The target was the DNA polymerase beta domain protein region from Tolumonas auensis.

Target sequence: MKTDEKYGLPIQVVEQLKHIFRSEPRISKVILFGSRAKGNYRNGSDIDLCIEANALTLFDLLKLSDVIEELYLPWKVDLVLMHTIDNPELLKHIQRVGLEFFSSVDEIDETL

Starting nanobody sequence: QVQLVESGGGLVQAGGSLKVSCAASGRTSGRLNRAWFRQAPGKEREFVSGISRSGSTYYADSVKGRFTISRDNTKNTVSLQMDSLKPEDTAVYYCAAGFATLYFNGSSRSYLYWGQGTQVTVSS

Computed backbone of the complex, before any changes:
């Protein structure tokens, strides 16, 4: 029977990650990129996430990473903080292939 | 906190080889991407090589085929084997740990922790 999946991940895992992001109000958006966004992932592929949060520091991101590690997921979740990216080719890549994984606006609107 | 300590720098003749190593301490160091940067006098710091937490390796074009990055999981150590060294490889080599993607030669602003650097000098 069909498995409920998104980005090649069980929907439960997607919702667990979104719950964590929802609890950090400084995050405005999270963008999936890399192989899972392009659709050429393997079962063990990383989950590559770009965090749009102008008020977060790398130390804050490390704390967020700690919370995610406590899920004990079988995939590595690689985080990058958008405002620390100064490579224009990486920014173009995220813009071209990135998929919105989480948005604080959409989560708020869904409760109305 | 993570501490990064470089070792293995020195003076070597052109065409020679040198290995630099970076030991990391601290509980969270295994969750970070690791990289080597270098800075020559009067130049901007530039990406040299990186290894992701999943083990994927990346190299700047100027060192590809000559340098090899590796990780020792038991010692939490990342090493850079540098072969066929040229005078233009002379620089202070820094190791870094952080949240940068390595596909696009990493962004130095995405690295949270930095070592103090180790000098590599290649004489002609």
């Amino acid at each position: 029977m069909k498995t409920d999946e998104k980005y090649g991940l069980p929907i439960q895992v997607v919702e667990q990650l979104k719950h964590i992001f929802r609890s950090e109000p400084r995050i405005s958006k999270v963008i999936l990129f890399g192989s899972r966004a392009k659709g050429n992932y393997r079962n063990g592929s990383d989950i590559d996430l770009c965090i749009e949060a102008n008020a977060l520091t790398l130390f804050d991101l490390l704390k967020l990473s700690d919370v995610i590690e406590e899920l004990y997921l079988p995939w590595k979740v690689d985080l990058v903080l958008m405002h620390t990216i100064d490579n224009p080719e990486l920014l173009k890549h995220i813009q071209r292939v990135g998929l919105e994984f989480f948005s604080s606006v959409d989560e708020i609107d869904e409760t109305l | 906190q993570v501490q990064l300590v470089e070792s293995g720098g020195g003076l070597v003749q052109a065409g020679g080889s040198l290995k630099v190593s970076c030991a990391a301490s601290g509980r969270t160091s295994g969750r970070l991407n690791r990289a080597w940067f270098r800075q020559a006098p009067g130049k901007e710091r530039e990406f040299v090589s990186g290894i992701s937490r999943s083990g994927s390796t990346y190299y700047a074009d100027s060192v590809k085929g000559r340098f090899t990055i590796s990780r020792d999981n038991t010692k939490n150590t990342v090493s850079l084997q540098m072969d066929s060294l040229k005078p233009e490889d002379t620089a202070v080599y820094y190791c870094a740990a952080g949240f940068a993607t390595l596909y696009f030669n990493g962004s130095s602003r995405s690295y949270l922790y930095w070592g103090q650097g180790t000098q590599v000098t290649v004489s002609s």

All structures and binding outcomes described here were computed, and none was measured.

## Variant 1: R31S

R31S, in CDR1, was predicted to bind more weakly than the starting design, which remained the current lead. Binder Arg31 had formed a salt bridge with target Asp66, hydrogen-bonded to Ser65 and rested against Glu69. With serine, the complex could not be modelled reliably, possibly because a short, neutral side chain cannot complement this acidic stretch of helix.

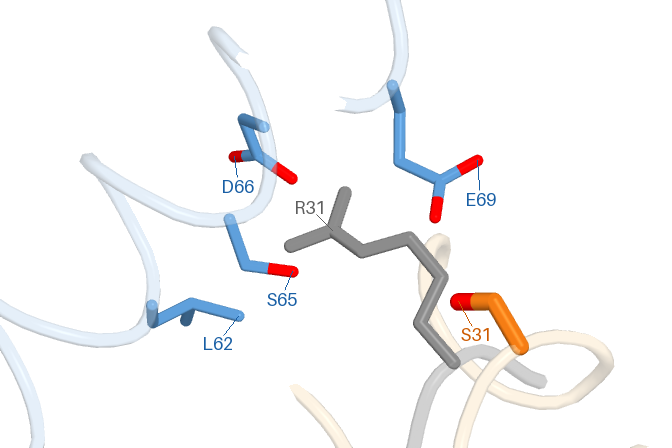
R31S is shown with target Leu62, Ser65, Asp66 and Glu69, with the old side chain in gray, the new one in orange and target residues in blue. Throughout, dashed lines are the polar contacts of just the one model drawn; the discussion ignores those that don't recur across predictions.

## Variant 2: Y103M and Y111F

The CDR3 mutations Y103M and Y111F were computed to be favorable, and the variant became the current lead. Binder Tyr103 had made no consistent contact, whereas methionine lay against target Phe33 and Gly34. Position 111 only grazed target Leu58 with either ring. Nearby, the backbone of binder Gly106 gained a hydrogen bond to target Asn87. A flexible, nonpolar methionine plausibly fitted the target loop better, although the mutations were not tested separately.

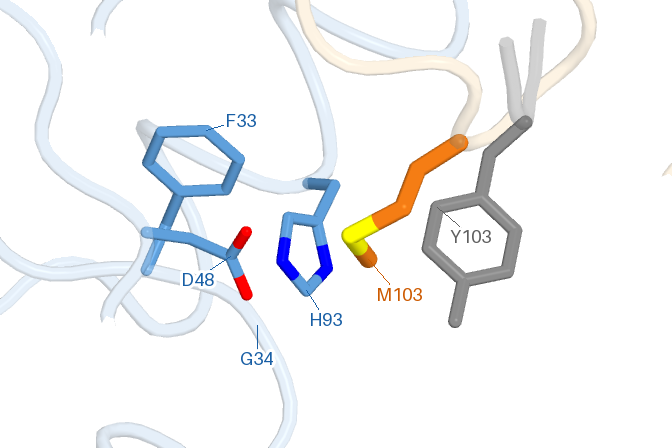
Y103M is shown with target Phe33, Gly34, Asp48 and His93.

## Variant 3: T101V and G106Y

The predicted effect of T101V with G106Y, both in CDR3, was negative. Valine kept the threonine's contacts with target Phe33 and Leu90 and added Val80, but binder Tyr106 lost the backbone hydrogen bond to target Asn87. Binder Ser107 and Ser110 also lost bonds to the target backbone, while other contacts formed. Replacing glycine may have distorted the loop, but neither mutation was isolated.

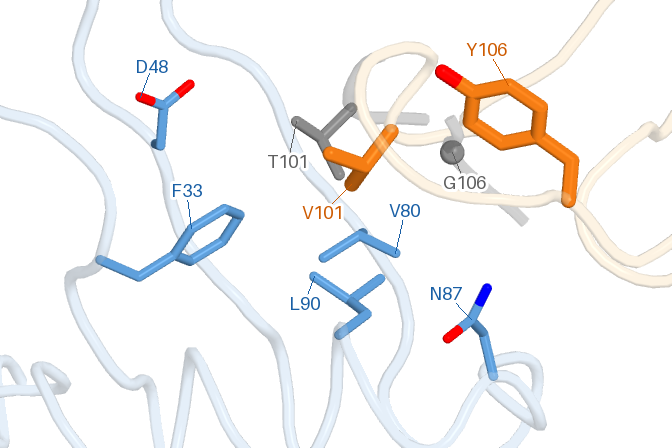
T101V and G106Y appear with target Phe33, Val80, Asn87 and Leu90.

## Variant 4: T101V and M103G

Pairing T101V with M103G gave a variant predicted to bind much more weakly than the current lead, and no dependable binding mode emerged. Binder Thr101 and Met103 had together covered target Phe33, Gly34 and Leu90. Glycine offers no side chain for that surface and loosens the backbone, a likely cost, though valine may also have contributed.

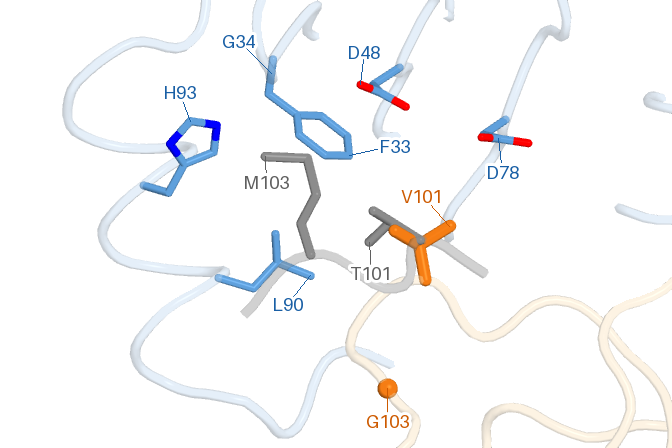
T101V and M103G appear with target Phe33, Gly34, Leu90 and His93.

## Variant 5: R53Y and M103Y

R53Y in CDR2, combined with the reversion M103Y, was computed to be strongly unfavorable. Binder Arg53 had formed salt bridges with target Glu69 and Asp78 and a hydrogen bond to the Val77 backbone, while binder Met103 had covered target Phe33 and Gly34. The variant could not be placed with confidence, perhaps because it gave up both the positive charge and the methionine packing.

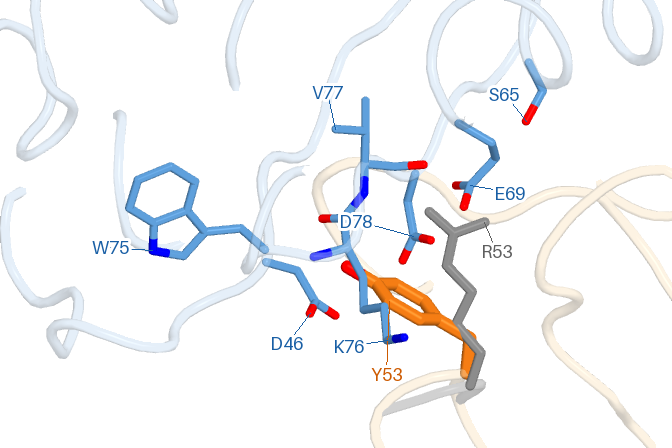
R53Y is overlaid on the earlier design's pose, with target Glu69, Lys76, Val77 and Asp78.

## Variant 6: S54G and G106T

S54G in CDR2 and G106T in CDR3 had a large negative predicted effect. Binder Ser54 had hydrogen-bonded to target Asp46, and the backbone of binder Gly106 to target Asn87. No reliable complex was obtained. Either the missing serine hydroxyl or the restriction of the loop by a branched threonine could have been responsible.

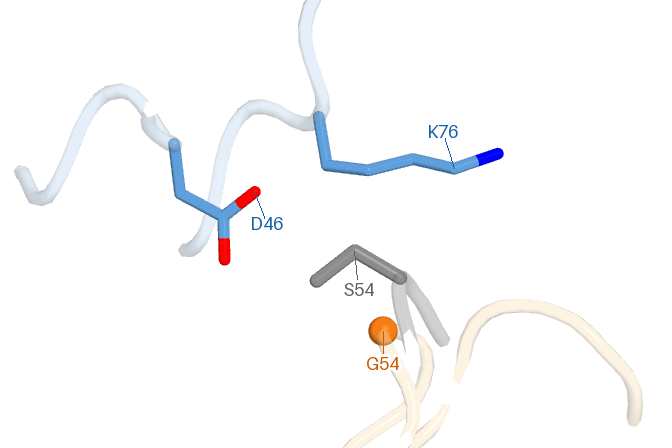
S54G is shown with target Asp46 and Lys76.

## Variant 7: F111W

With F111W in CDR3, the nanobody was predicted to bind more weakly. Tryptophan, like phenylalanine, made only marginal contact with target Leu58. However, binder Arg53 lost its salt bridge to target Asp78 and approached the like charge of Lys76, and binder Leu112 lost contact with target Leu62. The larger ring may have acted indirectly by shifting how the binder sat.

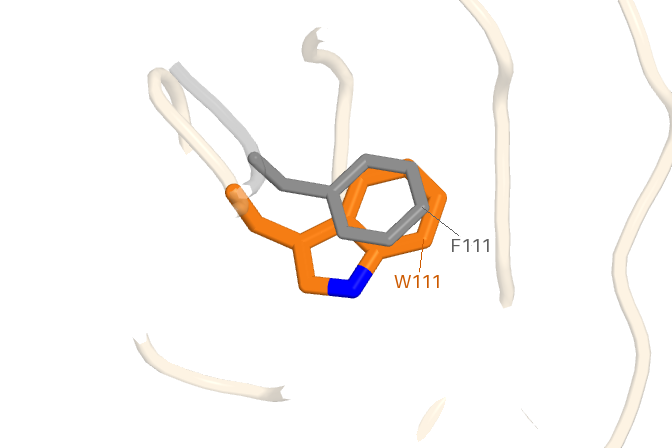
F111W is shown with no target residue near enough to be drawn.

## Variant 8: F111S

F111S was predicted to bind much more weakly than the current lead, and its position on the target was uncertain. The slight contact between binder Phe111 and target Leu58 did not explain so large an effect. One possibility was that the ring supported the fold of CDR3 in a way that a small, polar serine could not.

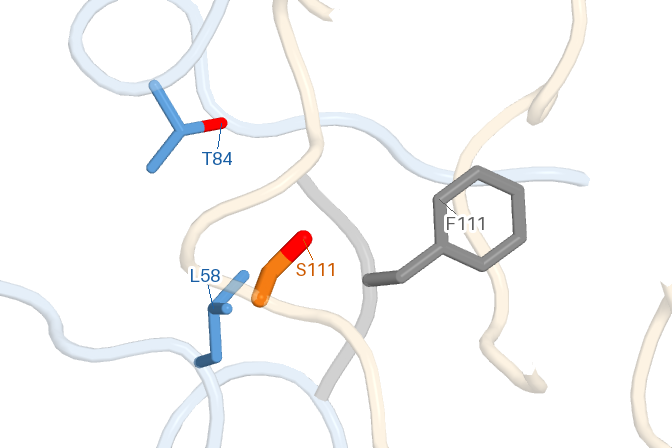
F111S is overlaid on the earlier design's pose, with target Leu58 and Thr84.

## Variant 9: S107G

The CDR3 mutation S107G was computed to be unfavorable. Binder Ser107 had hydrogen-bonded to the backbone of target Thr84 and Asp86 and to the Asp86 side chain, whereas glycine only brushed Asp86. A new bond from the backbone of binder Arg109 to target Asp86 apparently did not compensate, suggesting that the serine hydroxyl helped anchor CDR3 to this polar loop.

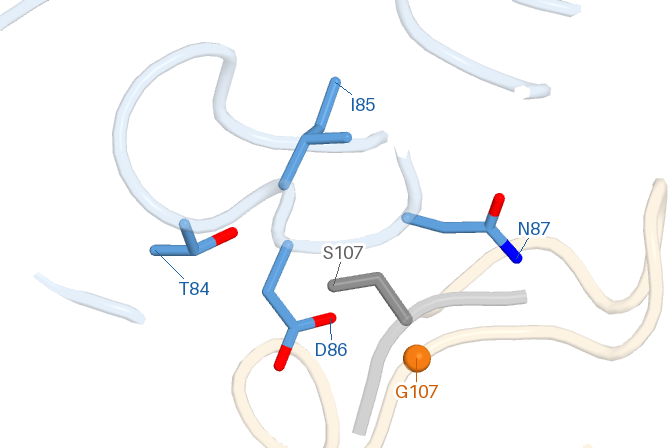
S107G appears with target Thr84, Ile85, Asp86 and Asn87.

## Variant 10: S110F

For S110F, also in CDR3, the predicted effect was strongly negative. Binder Ser110 had hydrogen-bonded to both the side chain and the backbone of target Thr84. Phenylalanine cannot make those bonds and was probably too bulky for the space, consistent with the absence of a convincing modelled complex.

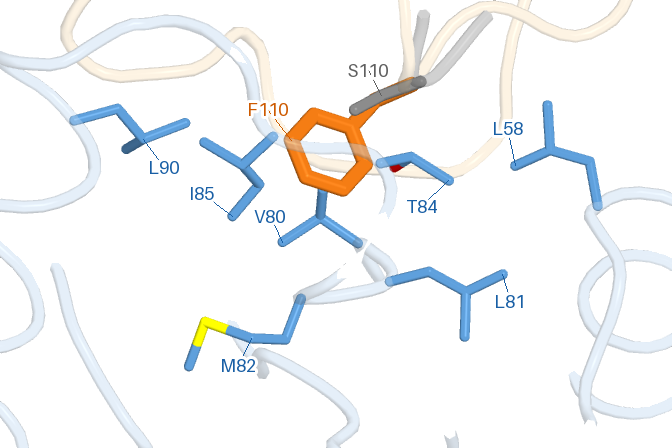
S110F is overlaid on the earlier design's pose, with target Leu58, Val80, Thr84 and Ile85.

## Variant 11: R109T and F111L

Together, R109T and F111L in CDR3 were computed to be highly unfavorable, and the binding mode was unresolved. Binder Arg109 had lain against target Thr84 and formed a salt bridge with Asp86, for which threonine lacks the charge. Leucine also removed the ring at binder position 111, on the fringe of target Leu58. The two effects could not be separated.

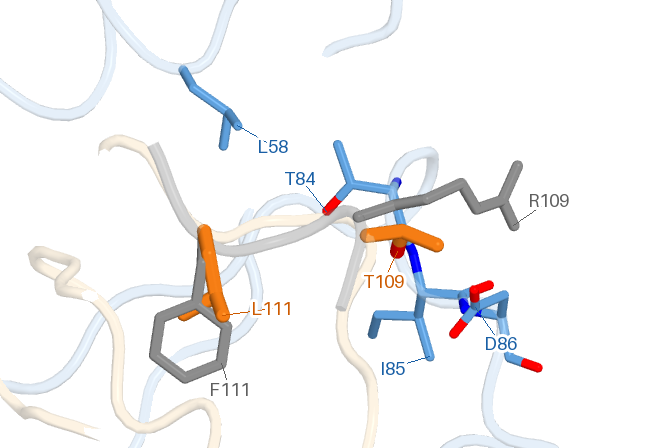
R109T and F111L are overlaid on the earlier design's pose, with target Leu58, Thr84, Ile85 and Asp86.

## Variant 12: R31I

The CDR1 variant R31I was predicted to bind much more weakly and gave no trustworthy complex. In the current lead, binder Arg31 had paired with target Asp66 and touched Glu69. Isoleucine, like serine earlier, removed the charge, and its branched, nonpolar side chain was presumably a poor neighbor for these carboxylates.

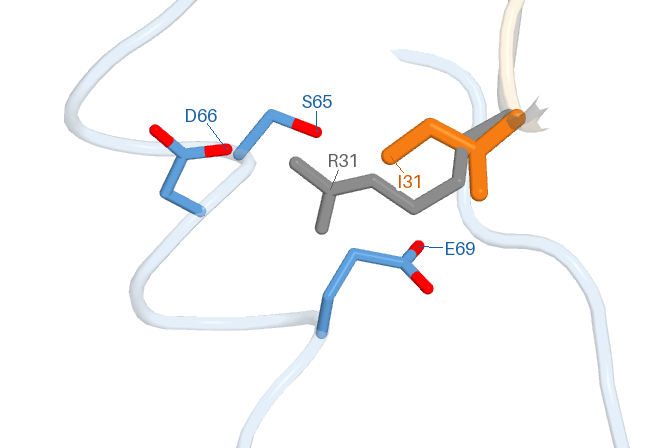
R31I is overlaid on the earlier design's pose, with target Ser65, Asp66 and Glu69.

## Variant 13: R31Q and L112I

Combining R31Q in CDR1 with L112I in CDR3 had a large negative predicted effect. Glutamine could not reproduce the salt bridge to target Asp66, and isoleucine changed the shape of a side chain that had fitted against target Leu58, Phe59 and Leu62. Either might have mattered, and the modelled complex was too uncertain to show new contacts.

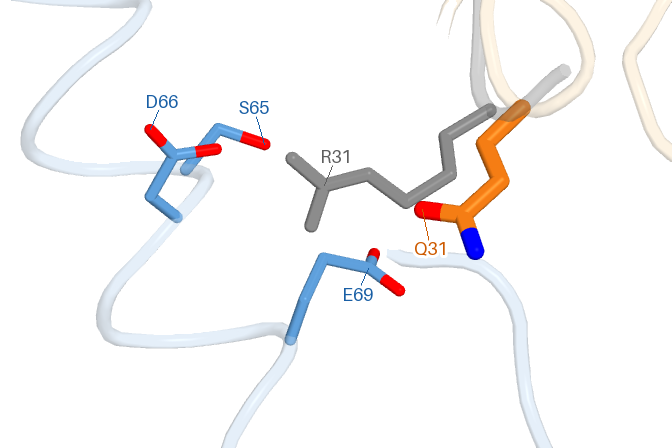
R31Q is overlaid on the earlier design's pose, with target Ser65, Asp66 and Glu69.

## Variant 14: N105G

N105G, in CDR3, was predicted to bind more tightly and became the current lead. Both asparagine and glycine only skimmed target Asn87, so the contacts did not explain the gain. Glycine may have eased a turn in the loop. Binder Ser110 lost its bond to the target Thr84 backbone, and binder Arg31 lost its contacts with target Asp66 and Glu69, so those interactions appeared dispensable in this background.

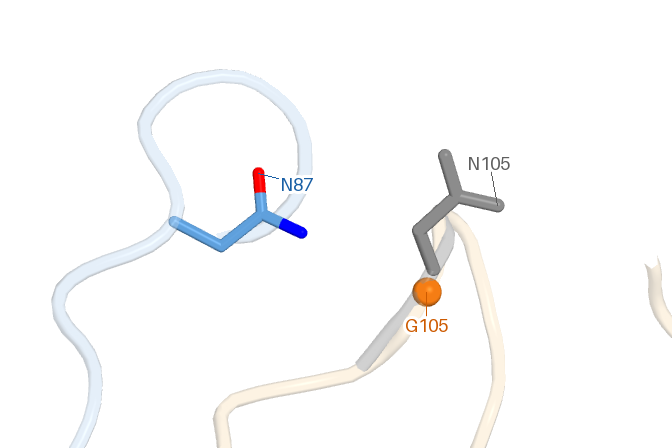
N105G is shown with target Asn87.

## Variant 15: F99V

The predicted effect of F99V in CDR3 was positive, and the mutation was carried into the current lead. Phenylalanine had rested on target Leu62 and Ser65, whereas valine met Leu61 and Ser65 and kept the main-chain hydrogen bond with Leu79. Binder Met103 exchanged a contact with target Asp48 for one with His93. Compact valine, which favors an extended backbone, may have better suited this site between a target helix and strand.

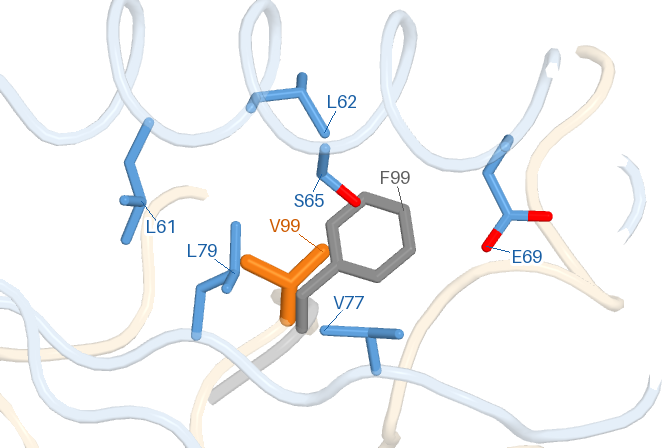
F99V appears with target Leu61, Leu62, Ser65 and Leu79.

## Variant 16: F104N and L112F

A variant carrying F104N and L112F in CDR3 was predicted to bind much more weakly than the current lead. Binder Asn104 kept the backbone bond to target Asn87 and the contact with Glu89, but lost the ring's packing against Leu90 and His93. Binder Phe112 met the same target residues as leucine had, and binder Ser54 lost its bond to target Asp46. The missing aromatic packing was a plausible cause, though added bulk at position 112 could not be excluded.

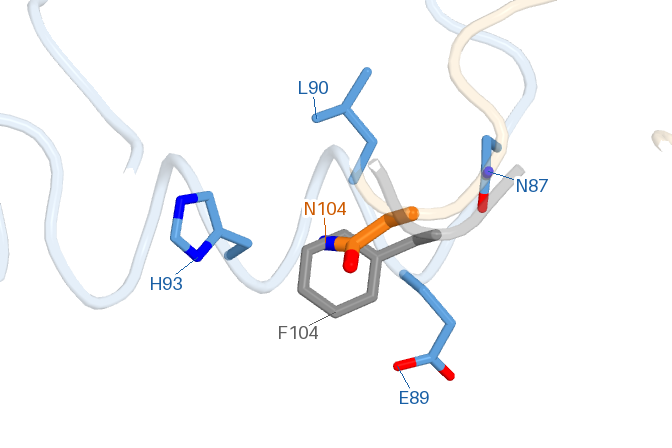
F104N is shown with target Asn87, Glu89, Leu90 and His93.

## Variant 17: R53Y and S107A

R53Y in CDR2 with S107A in CDR3 was computed to be unfavorable. Binder Tyr53 still touched target Lys76 but lacked the salt bridges to Glu69 and Asp78 and the bond to Val77. Binder Ala107 traded hydrogen bonds with target Thr84 and Asp86 for contact with Ile85. Packing seemed an inadequate substitute for the polar interactions, although each mutation's share was unknown.

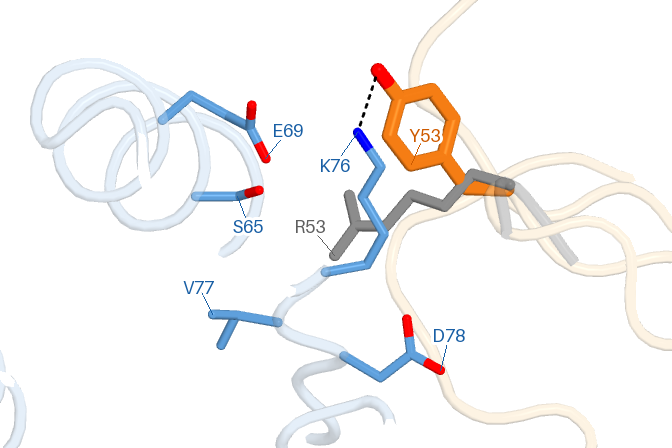
R53Y appears with target Glu69, Lys76, Val77 and Asp78.

## Final design and target preferences

The best design was variant 15, which carried F99V, Y103M, N105G and Y111F and was predicted to bind much more tightly than the starting nanobody, with a confidently modelled interface.

Final sequence: QVQLVESGGGLVQAGGSLKVSCAASGRTSGRLNRAWFRQAPGKEREFVSGISRSGSTYYADSVKGRFTISRDNTKNTVSLQMDSLKPEDTAVYYCAAGVATLMFGGSSRSFLYWGQGTQVTVSS

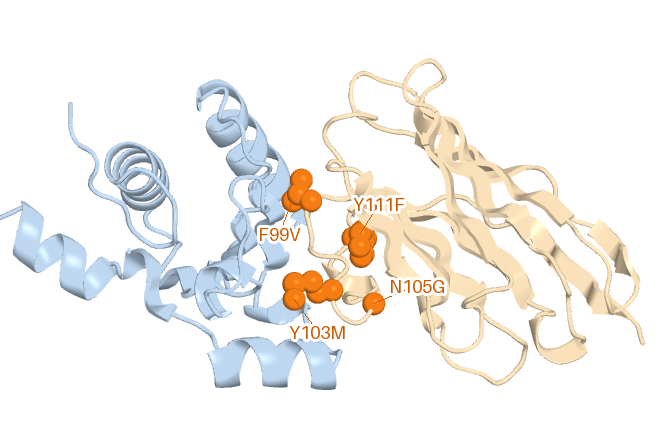
The final complex is shown with the target in pale blue, the binder in pale orange and the side chains that differ from the start as orange spheres.

The predictions favored an interface carried mainly by CDR3, with nonpolar side chains of suitable size. These were valine at binder position 99 against target Leu61, methionine at 103 against target Phe33, Gly34 and His93, phenylalanine at 104 against target Leu90 and His93, and leucine at 112 against target Leu58, Phe59 and Leu62. Of these, only position 99 was mutated alone.

For the polar surfaces, the predictions favored small hydrogen-bonding serines at binder positions 107 and 110, facing the target loop from Thr84 to Asp86. Paired mutations also supported keeping binder Arg53 for target Glu69 and Asp78, binder Ser54 for target Asp46, and binder Arg109 beside target Thr84. Within CDR3, glycines at 105 and 106 and phenylalanine at 111 were preferred, possibly for loop shape.

The predictions argued against removing these charges and hydroxyls, adding bulk at binder positions 106 or 110, and making position 111 either larger or much smaller. Replacing binder Arg31 was also computed to be unfavorable whenever it was tried, although its contacts were absent from the final interface.